# Mutating a nanobody against a putative phytoene synthase from Babesia ovis

The target was a putative phytoene synthase from Babesia ovis, possibly one domain of it: MRIIGISSDEQIALGYVTNRSKYLLERLKAVEAMFNENVHRGIHELALTFKTMIYSILSCYKLVFGSVDANLRCHMRKTVFQFLAILKQSIETAPKSQLLPKHLAEIKQEMQEISHSFETFGLSFAPLLQEVFAT

The starting nanobody, numbered sequentially rather than by an antibody scheme: QVQLVEYGGGSVQAGGYLRLSCVASGSTSSIYFMGWYRQAPGKERELVASIDSLGVTDYADSVKGRFTISRDNAKNTVYLQMNSLKPEDTAVYYCAADIISLTGETYWGQGTQVTVSS

A model of the two together, with the target as the first chain:
């Protein structure tokens, strides 16, 4: 580990991650607000937005700093929790005609795949999906 | 609503050890991540260690190899074993719990003082 400059680099990195995470959450809420006619498509777009932006944040951070540290994981974990809360609310409030059992199965599989792809960063959330899909 | 209470703080000489505990009460079934943070006078609160509901642990670089976090789900309690303590570890130590929430709210304990004298 380098002796100098490390704390200022960590503060810059945390600021970047914080701003990108805030933007992600604003985007997720905007996508949710547009669910009116097709909740299943809306949830898929929500998941894609989540996956794409998390990967962008982690990839950029890893490129600049070489690895993902505990502070970044802690911050990103809170963002994952907020995403899961949005997802759970969307599922719970969806009209039955717009979110069929086959749609829920597809969404669950998609979430498991995203969670698996996050394992290398220590951000797997698959165990929490039972809470999300419990209705 | 989650309430957290820390125990085990105190004064110790450098090279010594302490074991902190944090007992969670209230709506604890929604807690998926717990952690320890610390704040020295005039400094910002920083993450020390965290543990998720599956037992996966994470540590700040400054404490790796010296501190160990563990969890007893039956007692809703999280522990921090602090070995090879240094004066730089002197701080108020706070227990924290994260839940699945839209706001990303973190619940905090009141803190327990750890003082390491040289």
């Amino acid at each position: 580990m380098r002796i100098i400059g490390i704390s200022s680099d960590e503060q810059i990195a945390l600021g970047y991650v914080t701003n990108r995470s805030k933007y992600l959450l604003e985007r997720l809420k905007a996508v949710e607000a547009m669910f009116n006619e097709n909740v299943h498509r809306g949830i898929h777009e929500l998941a894609l937005t989540f996956k794409t932006m998390i990967y962008s944040i982690l990839s950029c951070y890893k490129l600049v700093f070489g690895s993902v540290d505990a502070n970044l994981r802690c911050h990103m974990r809170k963002t994952v929790f907020q995403f899961l809360a949005i997802l759970k609310q969307s599922i719970e409030t969806a009209p039955k005609s717009q979110l069929l059992p086959k749609h829920l199965a597809e969404i669950k599989q998609e979430m498991q795949e995203i969670s698996h792809s996050f394992e290398t960063f220590g951000l797997s959330f698959a165990p929490l999906l039972q809470e999300v899909f419990a209705t | 609503q989650v309430q957290l209470v820390e125990y085990g703080g105190g004064s110790v000489q450098a090279g010594g050890y302490l074991r902190l505990s944090c007992v969670a009460s209230g709506s604890t079934s929604s807690i998926y991540f717990m952690g320890w943070y610390r704040q020295a006078p005039g400094k910002e609160r920083e993450l020390v260690a965290s543990i998720d509901s599956l037992g996966v642990t994470d540590y700040a670089d400054s404490v790796k190899g010296r501190f160990t976090i563990s969890r007893d789900n039956a007692k809703n309690t999280v522990y921090l074993q602090m070995n090879s303590l240094k004066p730089e570890d002197t701080a108020v130590y706070y227990c924290a719990a994260d839940i699945i929430s839209l706001t990303g709210e973190t619940y905090w304990g009141q803190g327990t003082q750890v003082t390491v004298s040289s």

All structures and effects on binding described here come from computation, not from experiment.

1. The mutation F33L, in the binder's CDR1, was computed to be neutral. It exchanged an aromatic ring for a smaller, branched side chain while keeping the position hydrophobic. Neither version could be placed on the target reliably, so no contacts explained the result. The starting design remained the running best.

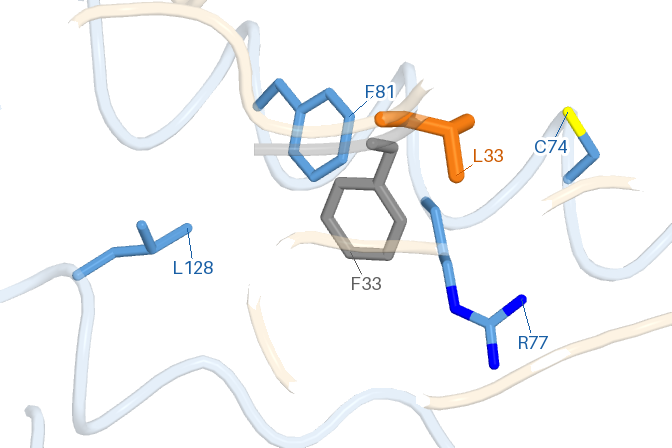
F33L is shown with target C74, R77, F81 and L128, with the old side chain in gray, the new one in orange and target residues in blue. Here and below, any dashes link polar atoms that lie close in one sampled model; the description keeps to bonds found in a majority of the models.

2. Y59N/T103S, spanning CDR2 and CDR3, made no appreciable computed difference. A tyrosine became a small amide and a threonine lost its methyl group, leaving both positions smaller and still able to form hydrogen bonds. The binding mode stayed uncertain, and neither mutation was kept.

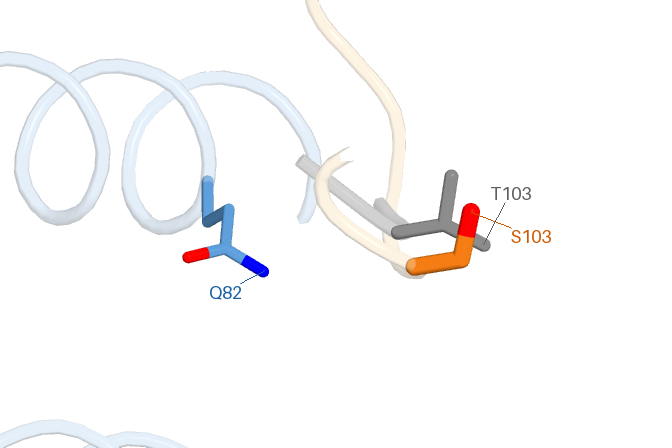
T103S is shown with target Q82.

3. With I99T in CDR3, the design was computed to be about level with the running best. Threonine keeps the branched shape of isoleucine but is smaller and carries a hydroxyl. The nanobody still had no well-defined position on the target, and the mutation was dropped.

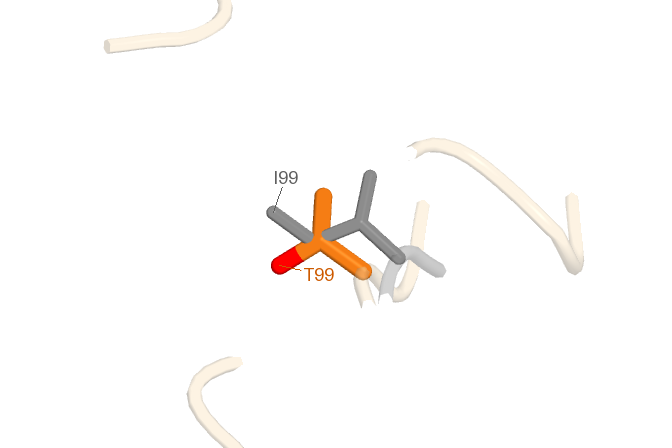
I99T is shown, with no target residue close enough to draw.

4. L54F/D98N came out neutral in the calculation. The pair enlarged a hydrophobic side chain in CDR2 and removed a negative charge from CDR3. With no trustworthy complex before or after, this step said little about what either position needed, and it was not retained.

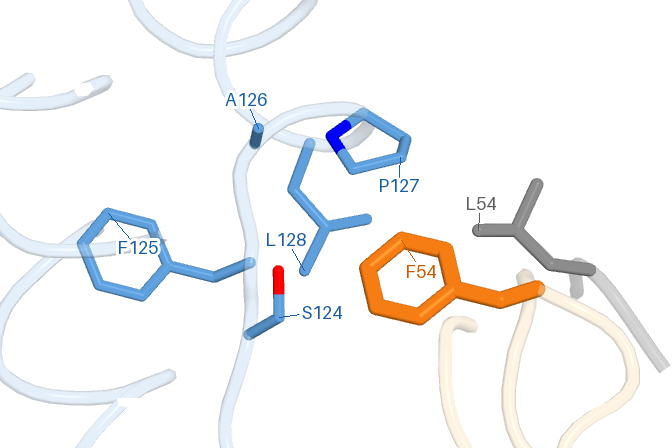
L54F is shown with target S124, F125, A126, P127 and L128.

5. F33K was computed to be unfavorable. It put a long, positively charged side chain in place of the CDR1 ring. Positive charge may have been unwelcome there, but both complexes were too uncertain to trace the loss to a contact. The starting design stayed in place.

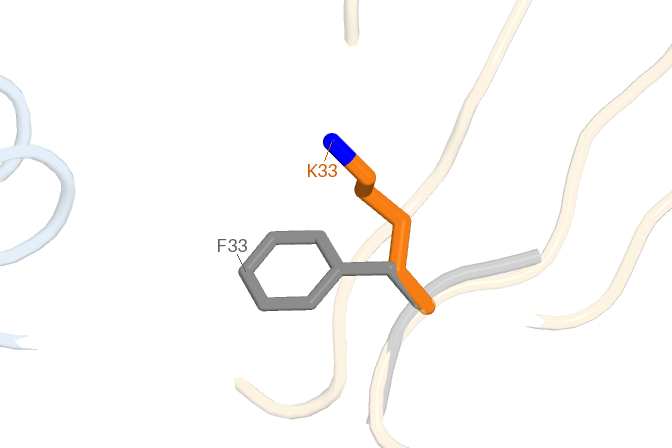
F33K is shown with the old binder laid onto the new pose and no target residue near enough to draw.

6. I99R, in CDR3, was computed to be favorable and became the running best. The nanobody now took up a defined position on the target, so its contacts could be read. R99 itself, however, had no consistent target partner, and direct contacts did not explain the gain. Since threonine had changed nothing here, arginine's length or charge may have acted indirectly, perhaps on the shape of the loop.

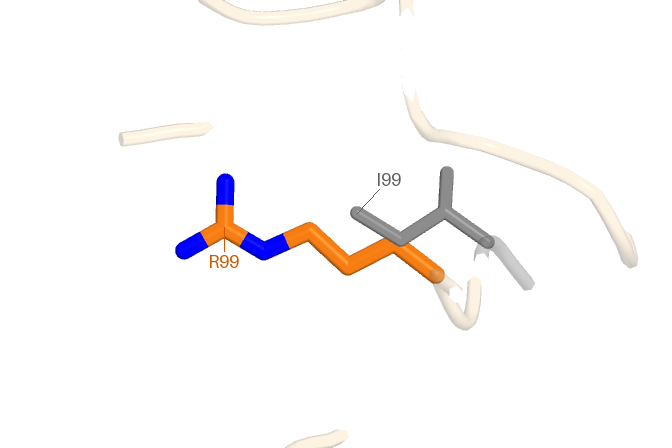
I99R is shown, with no target residue within drawing distance.

7. The computed effect of S101H, also in CDR3, was unfavorable. The binder's serine had only grazed target Q82 and A85, and with histidine the complex was no longer reliably predicted. One reading is that a ring was too bulky so near the target helix. Serine was retained.

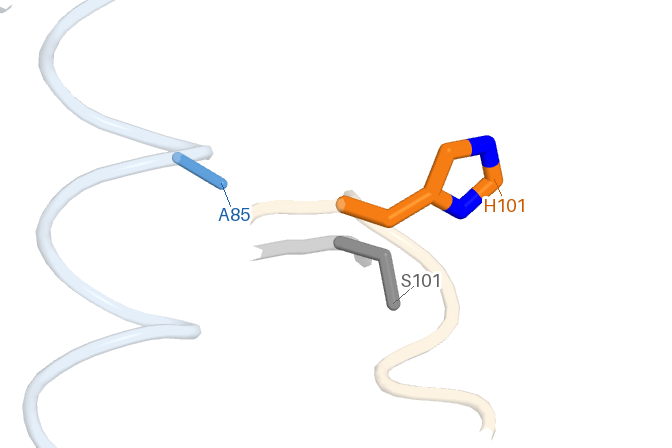
S101H is shown with target A85.

8. S101G/T106S, both in CDR3, left predicted binding about the same. G101 still brushed target Q82, but S106 did not keep the hydrogen bond that T106 had made to target K78, and binder L102 lost its contact with target A85. In exchange, binder Y32 and F33 settled against target K78, and binder E44 against target Q11. These gains and losses may have cancelled out, and the pair was not carried forward.

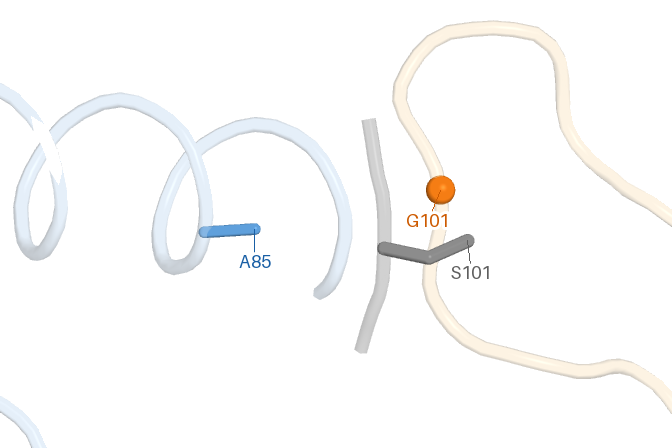
S101G is shown with target A85.

9. In CDR2, D58A was computed to be unfavorable. The binder's aspartate had rested against target A70 and formed a salt bridge with target R73. Alanine has no carboxylate to offer an arginine, and the nanobody's placement became uncertain. This suggested that the charge pair helped anchor the complex, and D58 stayed.

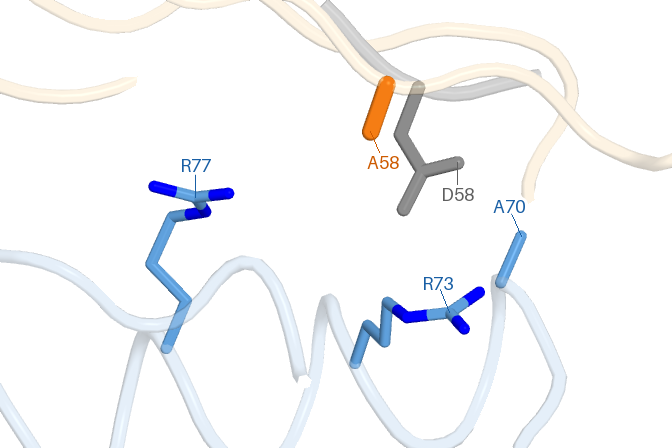
D58A is shown with target A70, R73 and R77.

10. D58M was likewise unfavorable in the calculation and was discarded. Methionine could in principle have supplied more hydrophobic surface for target A70, but it could not replace the salt bridge to target R73, and the defined binding mode was again lost. With both a small and a long uncharged side chain faring worse, the negative charge seemed the likeliest requirement.

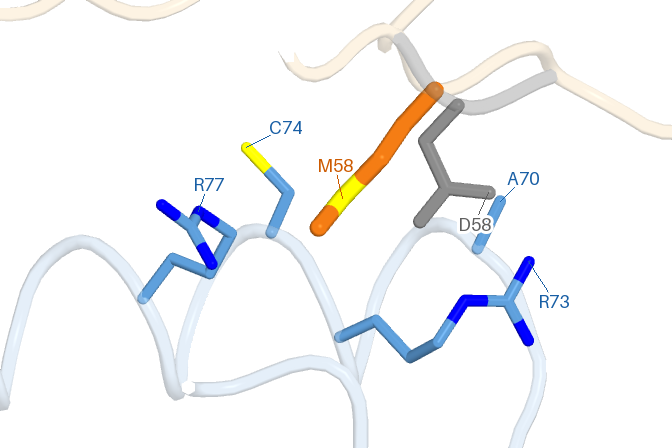
D58M is shown with target A70, R73, C74 and R77.

11. The CDR2 pair D52N/L54R was computed to be neutral. Binder D52 had made only glancing contact with target R77 and F81, and N52 had no regular partner. Binder L54 had lain against target P127 and L128, whereas R54 kept only P127; binder F33 also lost touch with target C74. Apparently neither the acid at 52 nor the leucine at 54 was essential. The running best was unchanged.

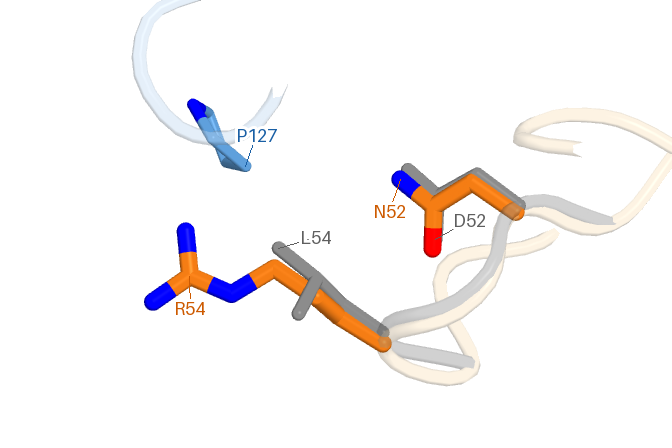
D52N/L54R is shown with target P127, the old binder laid onto the new pose.

12. D98I, in CDR3, had an unfavorable computed effect. The binder's aspartate had sat against target K78 and formed a salt bridge with it. Isoleucine offered that lysine only a branched hydrocarbon, and no dependable complex was predicted. Loss of the charge pair was a plausible cause, and the mutation was rejected.

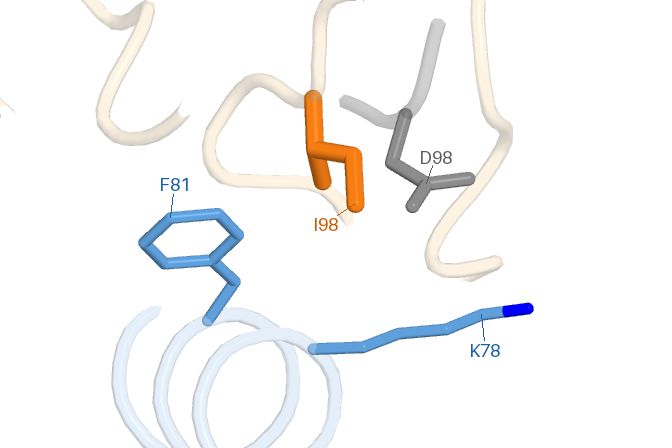
D98I is shown with target K78 and F81.

13. D98E was also computed to be unfavorable, so D98 remained. Glutamate preserved the charge that had paired with target K78 and added just one methylene, yet the nanobody's placement became unreliable. The position therefore appeared to need aspartate's short reach, and charge alone was not enough. The neutral result with D98N in step 4 did not contradict this, as that design had no defined interface to lose.

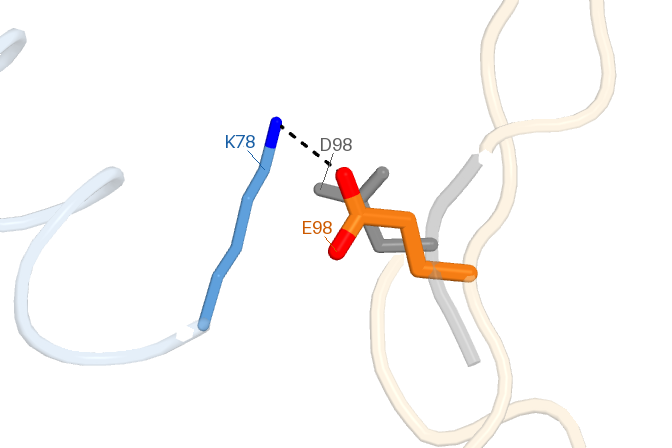
D98E is shown with target K78.

14. F33D, in CDR1, was computed to be strongly favorable and was carried forward. The binder's phenylalanine had lain against target C74, R77 and F81. Aspartate kept contact with R77 and F81 and added a salt bridge to R77, while binder Y37 gained a hydrogen bond to target K78. Pairing with the arginine probably drove the gain. That would also fit the neutral leucine and the unfavorable lysine at this position, although both were tried before I99R.

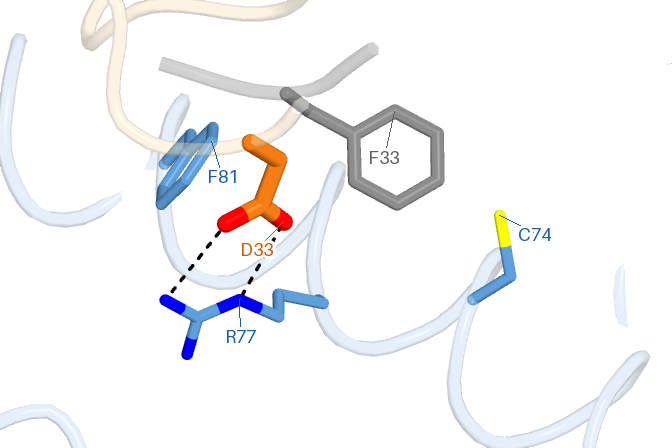
F33D is shown with target C74, R77 and F81.

15. E105D produced essentially no computed change and was not kept. It shortened an acidic CDR3 side chain, and neither version engaged the target consistently. The contrast with step 13 was instructive: one methylene mattered for an acid paired with the target, but not for this unpaired one.

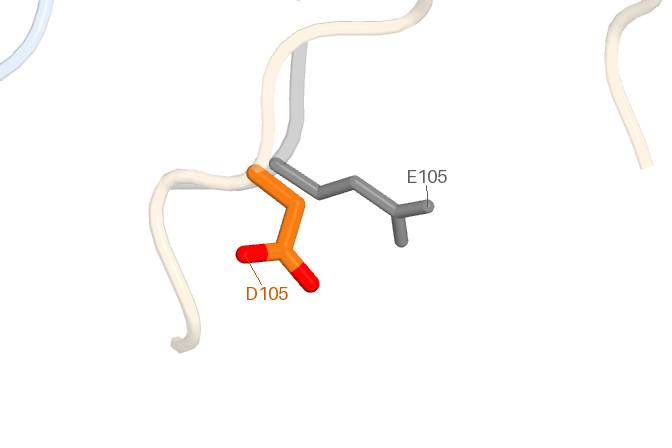
E105D is shown, with no target residue close enough to include.

16. D52A/L54N, in CDR2, was computed to be favorable and joined the running best. A52, like the aspartate before it, only skimmed target R77. Where L54 had leaned on target P127, N54 formed hydrogen bonds to the backbone of target G122 and S124 and to the S124 side chain. Binder S53 gained a hydrogen bond to target R77, and binder V56 met target G122. Meanwhile, binder D33 lost its close packing against R77, and binder Y37 its hydrogen bond to target K78. A small amide suits the exposed backbone of a loop, but neither mutation was tried alone, so the credit belonged to the pair.

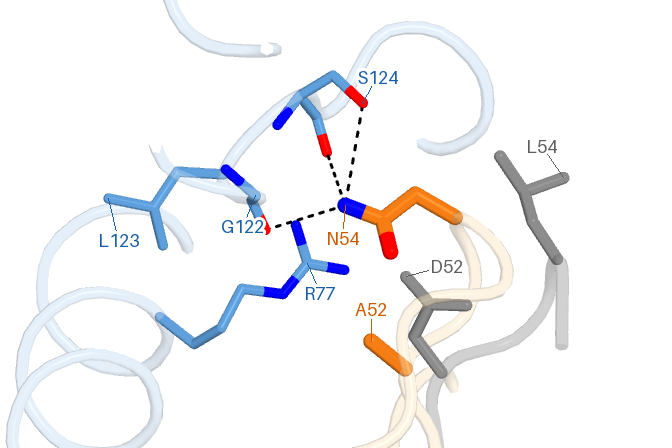
D52A/L54N is shown with target R77, G122, L123 and S124, the old binder laid onto the new pose.

17. For V56F, in CDR2, the computed effect was favorable, and the mutation was kept. Valine had reached only target G122, whereas phenylalanine lay against both G122 and R73. An aromatic ring can cover a glycine and the long side chain of an arginine, which may explain part of the gain. Elsewhere, binder I31 gained contacts with target L128 and Q130 and a backbone hydrogen bond to target E131, suggesting that the nanobody had also settled more closely.

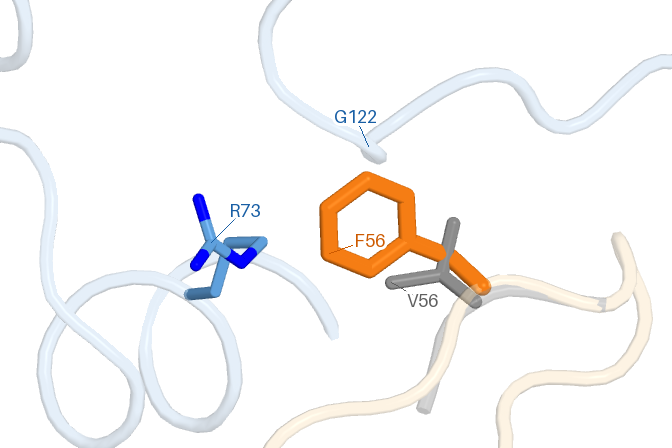
V56F is shown with target R73 and G122.

The best design overall carried F33D/D52A/L54N/V56F/I99R. It had a confidently predicted interface and was computed to be far more favorable than the start.

Its sequence was: QVQLVEYGGGSVQAGGYLRLSCVASGSTSSIYDMGWYRQAPGKERELVASIASNGFTDYADSVKGRFTISRDNAKNTVYLQMNSLKPEDTAVYYCAADRISLTGETYWGQGTQVTVSS

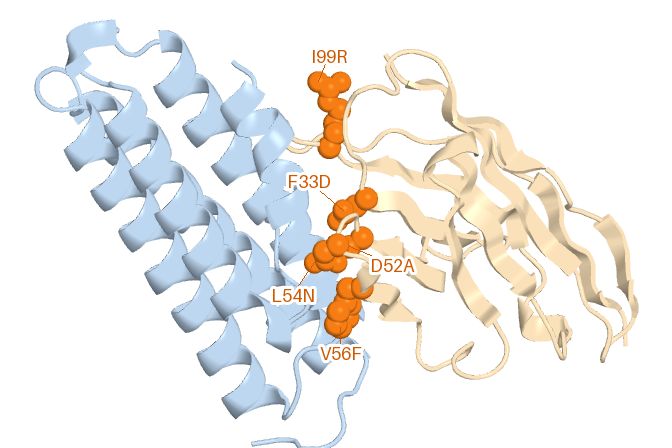
The whole final complex is shown with the target in pale blue, the binder in pale orange and the side chains that differ from the start as orange spheres.

For this target, the predictions favored short acidic side chains facing a basic helical patch. Binder D58 and D33 formed salt bridges with target R73 and R77, respectively. Binder D98 lay against target K78 and F81, although its earlier salt bridge was not seen in the final model. Along the target loop, the predictions favored a small hydrogen-bonding amide at binder position 54, introduced together with alanine at 52, and an aromatic ring at 56. They also favored arginine at 99, for reasons the contacts did not reveal.

Hydrophobic binder residues that were never varied filled out the modelled interface: framework L47 on target A70 and C74, I31 on target L128 and Q130, I100 on target F81, L84, A85 and E131, and L102 on target A85 and I86. Binder S30, S53 and T106 added hydrogen bonds to target E131, R77 and K78, respectively, and the L102 backbone added one to target Q82.

In the binder, the predictions argued against lysine at 33, uncharged replacements at 58, a longer or hydrophobic side chain at 98, and a residue as bulky as histidine at 101.